Interviewer: The target is a methyltransferase domain-containing protein from Thermoprotei: MAARGVRKNCPEGSEEKMRWGYILCIHPSVYDPSDDTYLILEFFDENPEILKGARVLEIGSGSGIISIHAIALGASRAVSIDISQLACEYTLYNAERALGDLDVAKIDVLRGDAALAMRKGSYFDLIIINPPYLPQEETTGDPLLDSALYGGKSGVEVTARILKSISERIRGNYTILLIHSSITGLNFTLEMMRSLSIRPFIVKERSFFFEKLYLIEGKKIG

The starting minibinder is: MIYEMKLEALEEDEWLPATIIFDSDKKIGKITVDKEGNKIIVEAYPSNDDGFHPDNSKDEKEQIILDKVLGRQGYKEAKNISLKEL

Predicted complex (target, then binder):
């Protein structure tokens, strides 16, 4: 198949999509940026100072759009972690398409188990978590997509495991930005954050017909 | 080419055995860090030309692999490093 146009088309199996002003390659087995993603990106655009010079950790990078935008707004480094090899490949590919060479050098893509991928004692200013949070009662038929959507039977198990890994591996007075749905145990998540010495505040909400999405800002105490 | 590096990486006050498998063509590095039999496996996907060439000296190859794989996970020190081409 001959190449057409000035920019490379997406790799076979993925589609070119416009998301938040970025032209991304989205594979069906990788989470497509959606309203939960956009809630984080809105917060970035409204509070760009939190990104200036920030060392950012993103757990569950998917397409990479959040880390890409963080770098574009002035983050000094982004470490993007996903358990899915495919998500890691597309995070890197999308970063290379969206950013210039100097900025793409600021993104480190790792395949690993949440914050366990980092040396104990690693330091970050800002940690982004958009975890799979749907209670699993169905399957899409695609195990990779299922893992991007479902957070266990209750919908909070993956979030809890991610928060524990951060508490174990990451040092400093970091801020967490965490997406949480009203269809799962919000109070459980807030109490878990407090038990890990992370003070939570709901800083944004977005309402849908049967669901509300929350953006929780958690500040590590001490 | 595929390289195998065996090393010990410093985590707090402890030197942990680790092995890196680096594919210089695909620019992917897989590191396994062993803490008392519990293995943590991570793959690094470097974003740019890593500067790695077969003609580099052994010391240069070692430093590049350490920087591009081990360093991306936050490790700052390594010792007992051995590198071989598979």
């Amino acid at each position: 198949m001959a190449a057409r146009g000035v920019r490379k088309n997406c790799p076979e199996g993925s589609e070119e999509k416009m998301r938040w002003g970025y032209i991304l390659c989205i594979h069906p087995s990788v989470y497509d940026p959606s309203d939960d993603t956009y809630l984080i990106l809105e917060f970035f655009d409204e509070n760009p100072e939190i990104l200036k010079g920030a060392r950012v950790l993103e757990i569950g990078s998917g397409s990479g759009i959040i880390s890409i935008h963080a770098i574009a707004l002035g983050a000094s480094r982004a470490v993007s972690i996903d358990i899915s090899q495919l998500a890691c490949e597309y995070t890197l590919y999308n970063a290379e398409r969206a950013l210039g060479d100097l900025d793409v050098a600021k993104i480190d893509v790792l395949r690993g188990d949440a914050a366990l991928a980092m040396r104990k004692g690693s330091y970050f200013d800002l940690i982004i978590i958009n975890p799979p949070y749907l209670p699993q009662e169905e399957t899409t038929g695609d195990p990779l997509l299922d893992s991007a959507l479902y957070g266990g039977k209750s919908g909070v198990e993956v979030t809890a495991r991610i928060l524990k890994s951060i508490s174990e591996r990451i040092r400093g007075n970091y801020t967490i930005l965490l997406i949480h749905s009203s269809i799962t145990g919000l109070n459980f998540t807030l109490e878990m954050m407090r038990s890990l010495s992370i003070r939570p505040f709901i800083v944004k909400e977005r309402s849908f017909f049967f669901e509300k999405l929350y953006l929780i800002e958690g500040k590590k105490i001490g | 080419m595929i390289y195998e590096m065996k090393l010990e990486a410093l985590e707090e006050d402890e030197w942990l055995p680790a092995t890196i498998i680096f594919d210089s063509d695909k620019k992917i590095g897989k590191i396994t860090v062993d803490k008392e039999g519990n293995k943590i496996i991570v793959e690094a996907y470097p974003s740019n030309d890593d500067g790695f060439h077969p003609d580099n000296s052994k010391d240069e190859k070692e430093q590049i692999i350490l920087d591009k794989v081990l360093g991306r996970q936050g490790y700052k020190e390594a010792k007992n490093i051995s590198l071989k081409e598979l």

Designer: All structures and binding outcomes here are computed predictions, not measurements.

Interviewer: Is the E11F+I40V+E43W variant going to bind the target worse?

Designer: Yes, it is predicted to bind far worse. In the starting design, our reference, binder strand residues E11 and E43 form salt bridges with target R169 and R111 respectively, while binder I40 is peripheral. The variant has no reliable pose. Losing both charges may be why, but the mutations' effects cannot be separated.

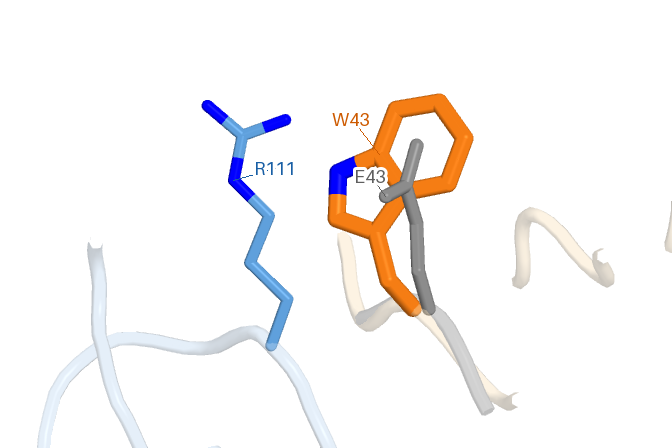
E43W overlaid on the reference pose by target R111, with old side chain gray, new orange and target blue. Each close-up shows one of several predicted models, with close polar atoms joined by dashes; the text counts only contacts that most of the models share.

Interviewer: Is L10R+I40M+Q73E likely to strengthen binding?

Designer: No, it probably weakens it greatly. Binder positions 10 and 40 stay marginal. On the binder's helix, E73 keeps Q73's backbone bond to target R119 but loses its contact with target L110 and hydrogen bond to A117's backbone. Unlike glutamine, charged glutamate has no side-chain hydrogen to donate, which may contribute.

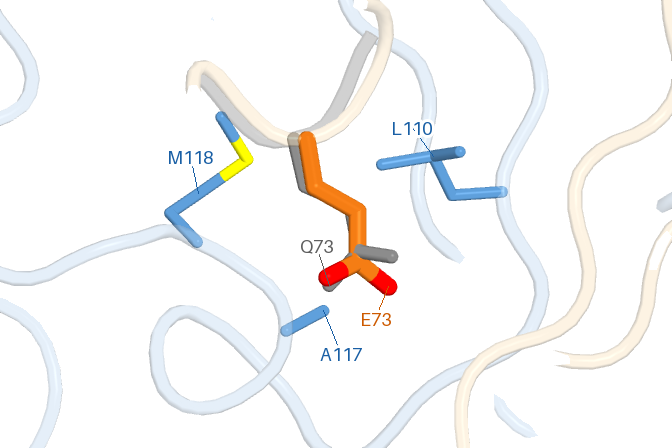
Q73E with target L110, A117 and M118.

Interviewer: I claim E11Y binds better than the reference. Agree or disagree?

Designer: Disagree; predicted binding is far worse. Binder E11 lies against target R119 and K120, bonds to K120's backbone and pairs with R169. Tyrosine engages only R169, without a salt bridge, suggesting that glutamate's charge and fit both matter.

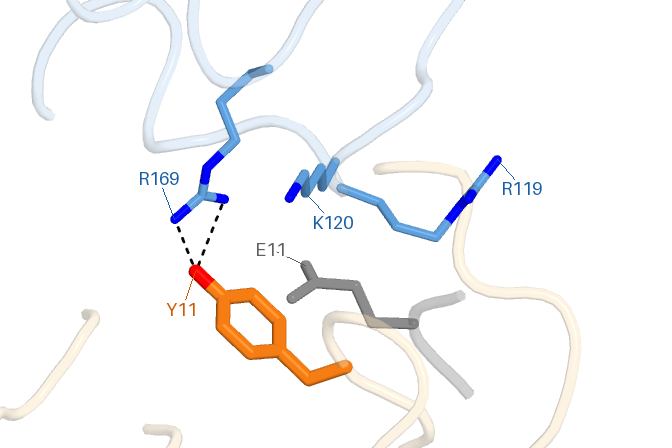
E11Y with target R119, K120 and R169.

Interviewer: Is E11W+R72Y+Q73Y tolerated without loss of affinity?

Designer: No, predicted affinity falls sharply, and no dependable complex emerges. Aromatic rings replace binder E11, R72, which pairs with target D108, and Q73, which rests on target L110. Lost polar contacts or added bulk could be responsible.

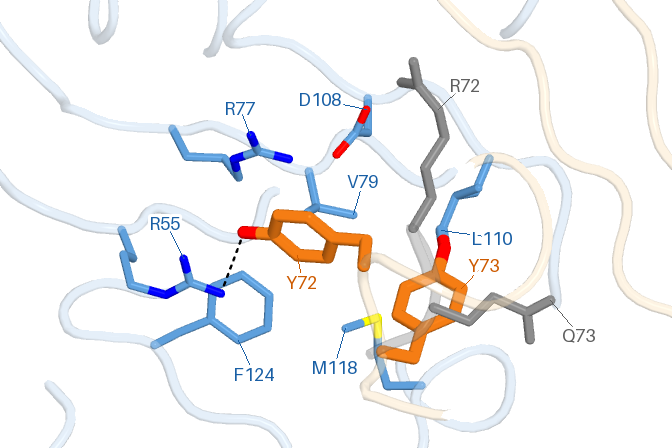
R72Y+Q73Y with target R77, D108, L110 and M118.

Interviewer: Does S47P give better affinity than the reference has?

Designer: Yes, better predicted affinity. This binder loop position trades a hydrogen bond to target V104's backbone for nonpolar contact with target L92. Binder Y45 also gains contact with target E89, and binder N48's backbone bonds to target E96, although binder Q73 loses its bond to target A117. Proline may steady a favorable loop shape. S47P joins the reference.

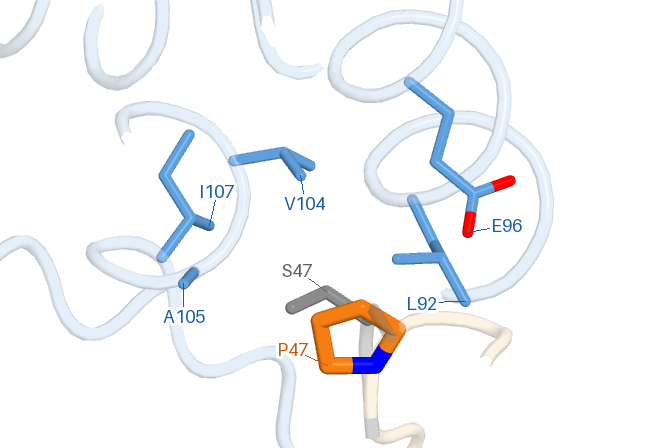
S47P with target L92, E96 and V104.

Interviewer: Predict the consequence of E62K for target engagement.

Designer: Probably weaker engagement. Neither residue at this binder helix position touches the target consistently, so contacts do not explain the loss.

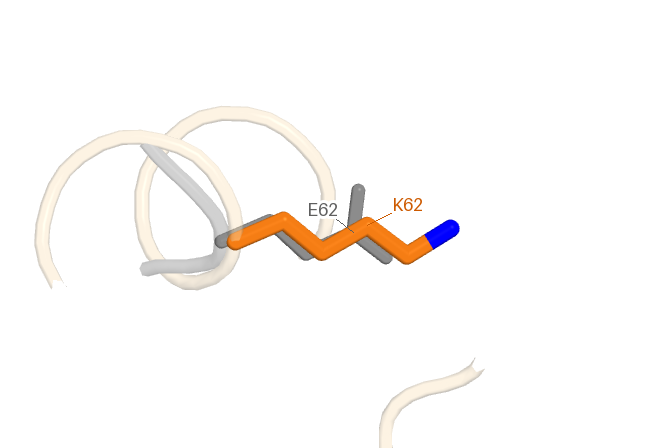
E62K, with no target residue close enough to draw.

Interviewer: Is the N56L variant going to bind worse?

Designer: No, about equally in the predictions. This binder loop position makes no lasting target contact with either side chain. The reference keeps N56.

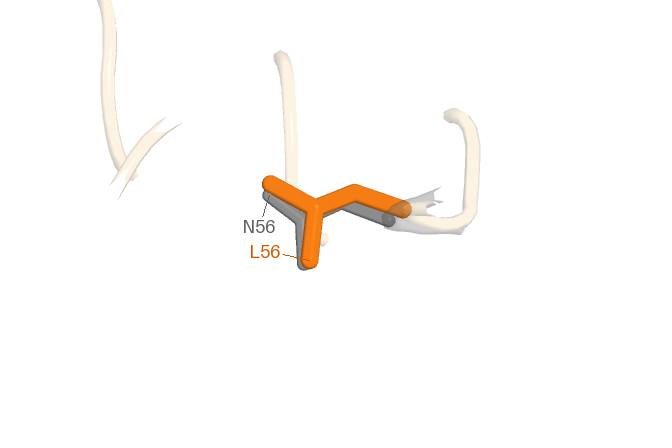
N56L, with no target residue close enough to draw.

Interviewer: Is E43Y likely to strengthen binding?

Designer: No, it is expected to weaken it greatly. Binder E43 holds target R111 through backbone hydrogen bonding, packing and a salt bridge. The variant cannot be placed reliably. Tyrosine could in principle keep the backbone pairing, so the missing charge is a likely cause.

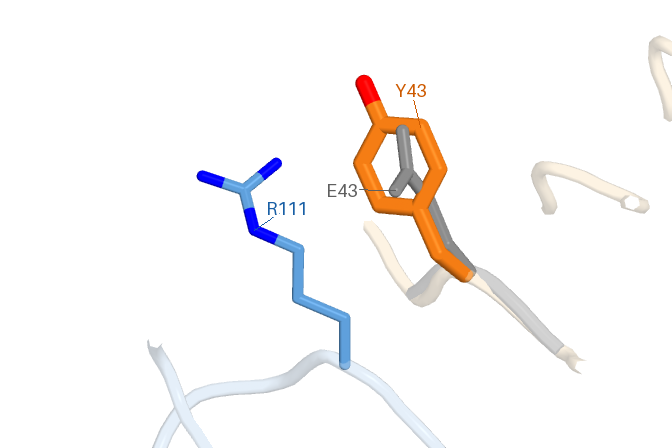
E43Y with target R111.

Interviewer: I claim P46L+K58L+G74D binds better than the reference. Agree or disagree?

Designer: Agree, it is predicted to bind better. Binder loop residue G74 offers only a backbone bond to target R119. Aspartate keeps that and adds a salt bridge with target R77, packing against M118 and S122, and a hydrogen bond to S122. Binder position 46 still only grazes target L92, and 58 makes no steady contact. D74 is the plausible contributor, though it is not isolated. All three mutations carry forward.

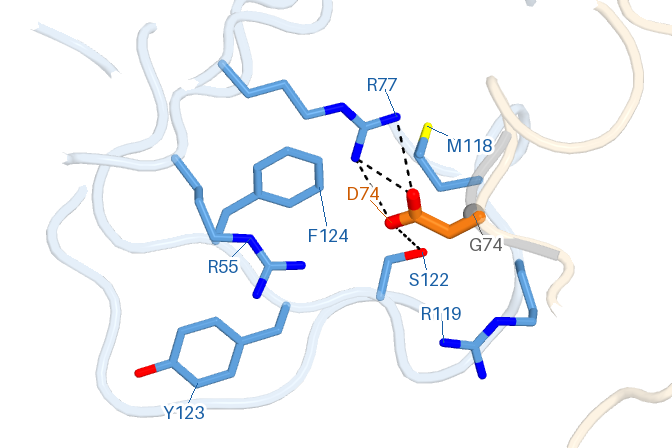
G74D with target R55, R77, M118 and S122.

Interviewer: Is L10V tolerated without loss of affinity?

Designer: No, much predicted affinity is lost, along with any trustworthy pose. Binder L10 only brushes target R119, so contacts do not explain this. Leucine might support the strand carrying binder E11.

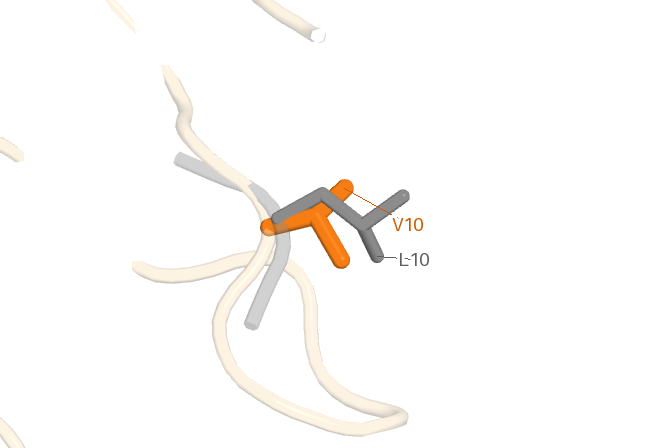
L10V, with no target residue close enough to draw.

Interviewer: Does N48A+K68N+R72A give better affinity than the reference has?

Designer: Yes, modelled affinity improves. Binder loop position 48 keeps its backbone bond to target E96, and helix position 68 still has no steady partner. Binder A72 gives up arginine's salt bridge with target D108 and contact with L110, yet still touches D108 and bonds through its backbone to target R77. That bridge appears dispensable, though the contacts leave the gain unexplained. All three mutations join the reference.

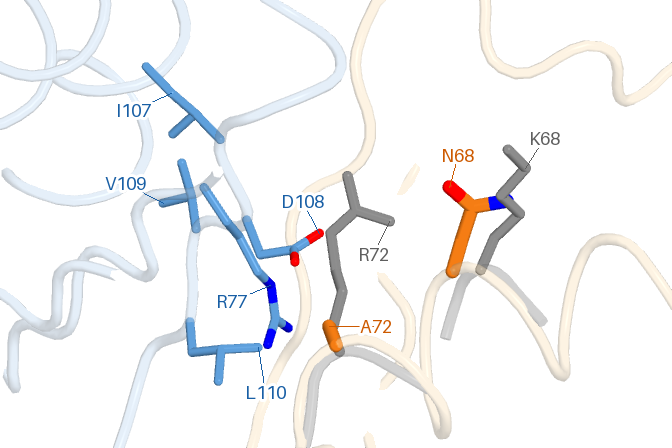
R72A+K68N with target R77, D108 and L110.

Interviewer: Predict the consequence of Y45F+A72D+Y75N for target engagement.

Designer: Probably much weaker engagement. On the binder's strand, F45 retains most of tyrosine's contacts, losing target R111. Binder position 72 lets go of target R77 and D108, and loop position 75 leaves target R119. The pose shifts, and binder E11 loses its partners. Repulsion between binder D72 and target D108 is one possible cause.

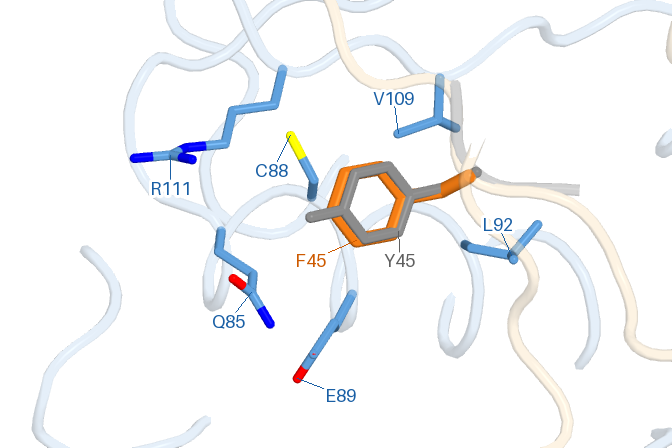
Y45F with target Q85, C88, E89, V109 and R111.

Interviewer: Is the E11D+P47N+D74H variant going to bind worse?

Designer: Yes, it is predicted to bind worse. Binder D11 preserves glutamate's contacts, and N47, like proline here, only skims the target. Binder H74 reaches target F124 but forfeits the salt bridges that the reference's D74 makes with target R55 and R77. That suggests charge matters more than extra packing there, though the other mutations may contribute.

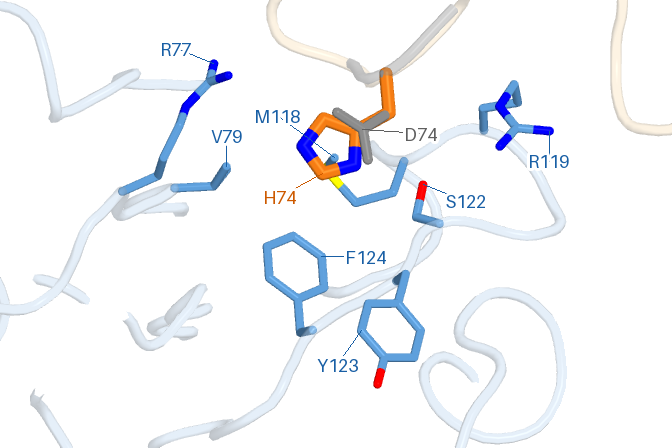
D74H with target R77, M118, S122 and F124.

Interviewer: Is E11Q+A72Q+Y75D likely to strengthen binding?

Designer: No, predicted binding is far weaker, with no convincing pose. The binder loses the charge facing target R169 and the ring lying on target R119, while gaining bulk beside target D108. Any of these could hurt.

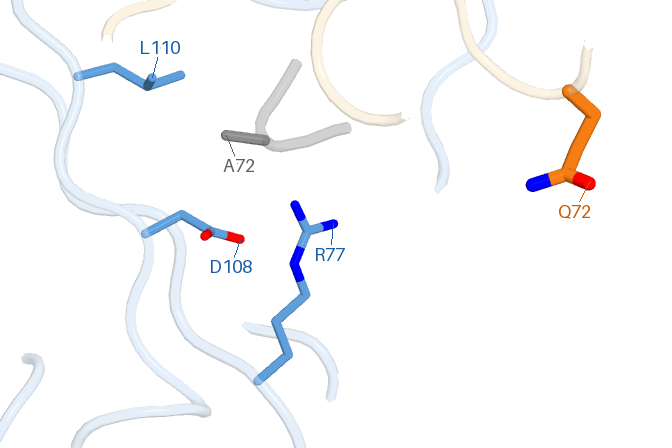
A72Q overlaid on the reference pose, with target R77, D108 and L110.

Interviewer: I claim E12D binds better than the reference. Agree or disagree?

Designer: Disagree; predicted binding is about equal. Binder loop residue E12 rests against target K120, whereas aspartate forms salt bridges with target K120 and R171. Such bridges may only repay the cost of shedding water. The reference keeps E12.

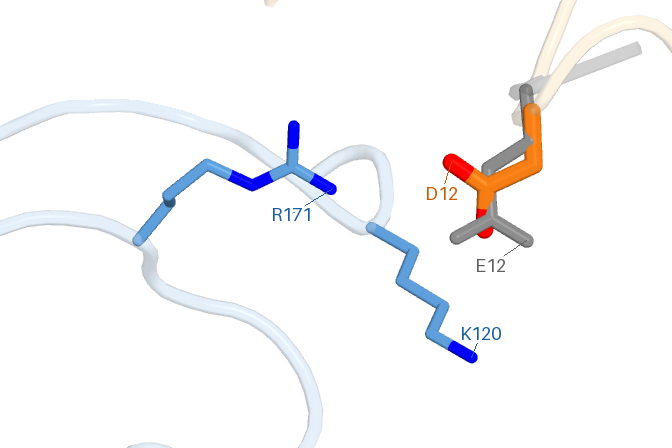
E12D with target K120 and R171.

Interviewer: Is L46K+G71N+A72E tolerated without loss of affinity?

Designer: No, computed affinity drops steeply, and the pose is uncertain. In the reference, binder L46 and G71 lightly touch target L92 and R77 respectively. A72E would again put an acid near target D108, but replacing glycine could also crowd the helix.

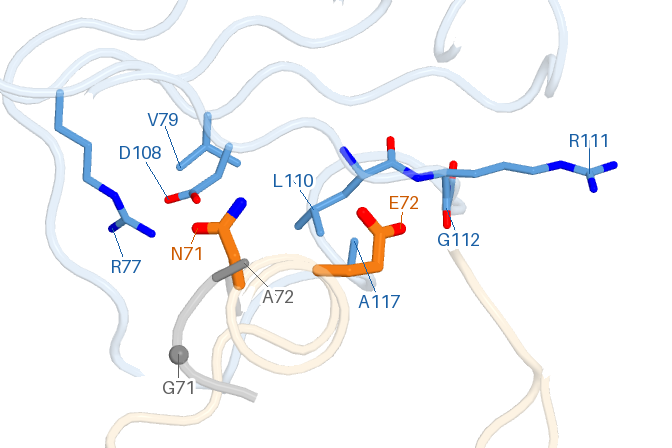
A72E+G71N overlaid on the reference pose, with target R77, D108 and L110.

Interviewer: Does E12Q give better affinity than the reference has?

Designer: No, far poorer predicted affinity, without a reliable pose. Glutamine nearly matches binder E12 in size but removes the charge beside target K120. Since aspartate is tolerated, charge seems more important here than length.

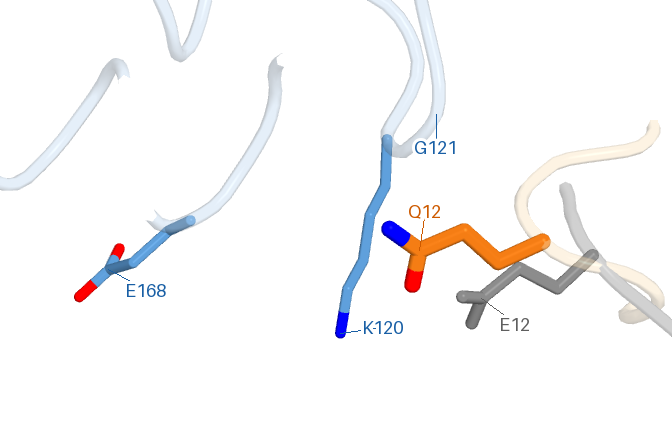
E12Q overlaid on the reference pose, with target K120, G121 and E168.

Interviewer: Which design is best overall?

Designer: The one carrying P46L+S47P+N48A+K58L+K68N+R72A+G74D, predicted to bind far better than the start, with a confidently modelled interface: MIYEMKLEALEEDEWLPATIIFDSDKKIGKITVDKEGNKIIVEAYLPADDGFHPDNSLDEKEQIILDNVLGAQDYKEAKNISLKEL

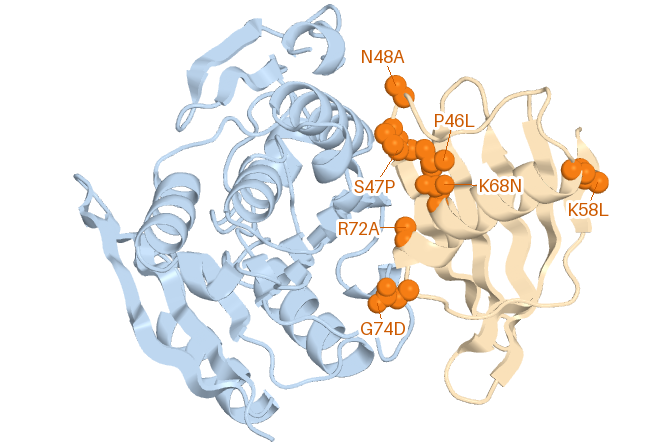
The final complex, with target pale blue, binder pale orange and changed side chains as orange spheres.

Interviewer: What does this target want from a binder?

Designer: The predictions favor acids facing its basic residues: binder E11 at target R169, E43 at target R111, D74 at target R55 and R77, and glutamate or aspartate at binder position 12 beside target K120.

They also favor backbone pairing supported by packing. Binder E43 and Y45 pair with the target strand at R111 and V109, with the tyrosine against the target helix around C88 and nonpolar binder V42 on target L110 and A117. Binder Q73 and aromatic Y75 hold the target loop at R119. Proline suits binder position 47, leucine is worth keeping at 10, and small alanine suffices at 72.

The predictions argue against neutral or aromatic replacements for the interface acids. Acids at binder positions 72, 73 and 75 also look unfavorable, although that evidence comes only from combined mutations.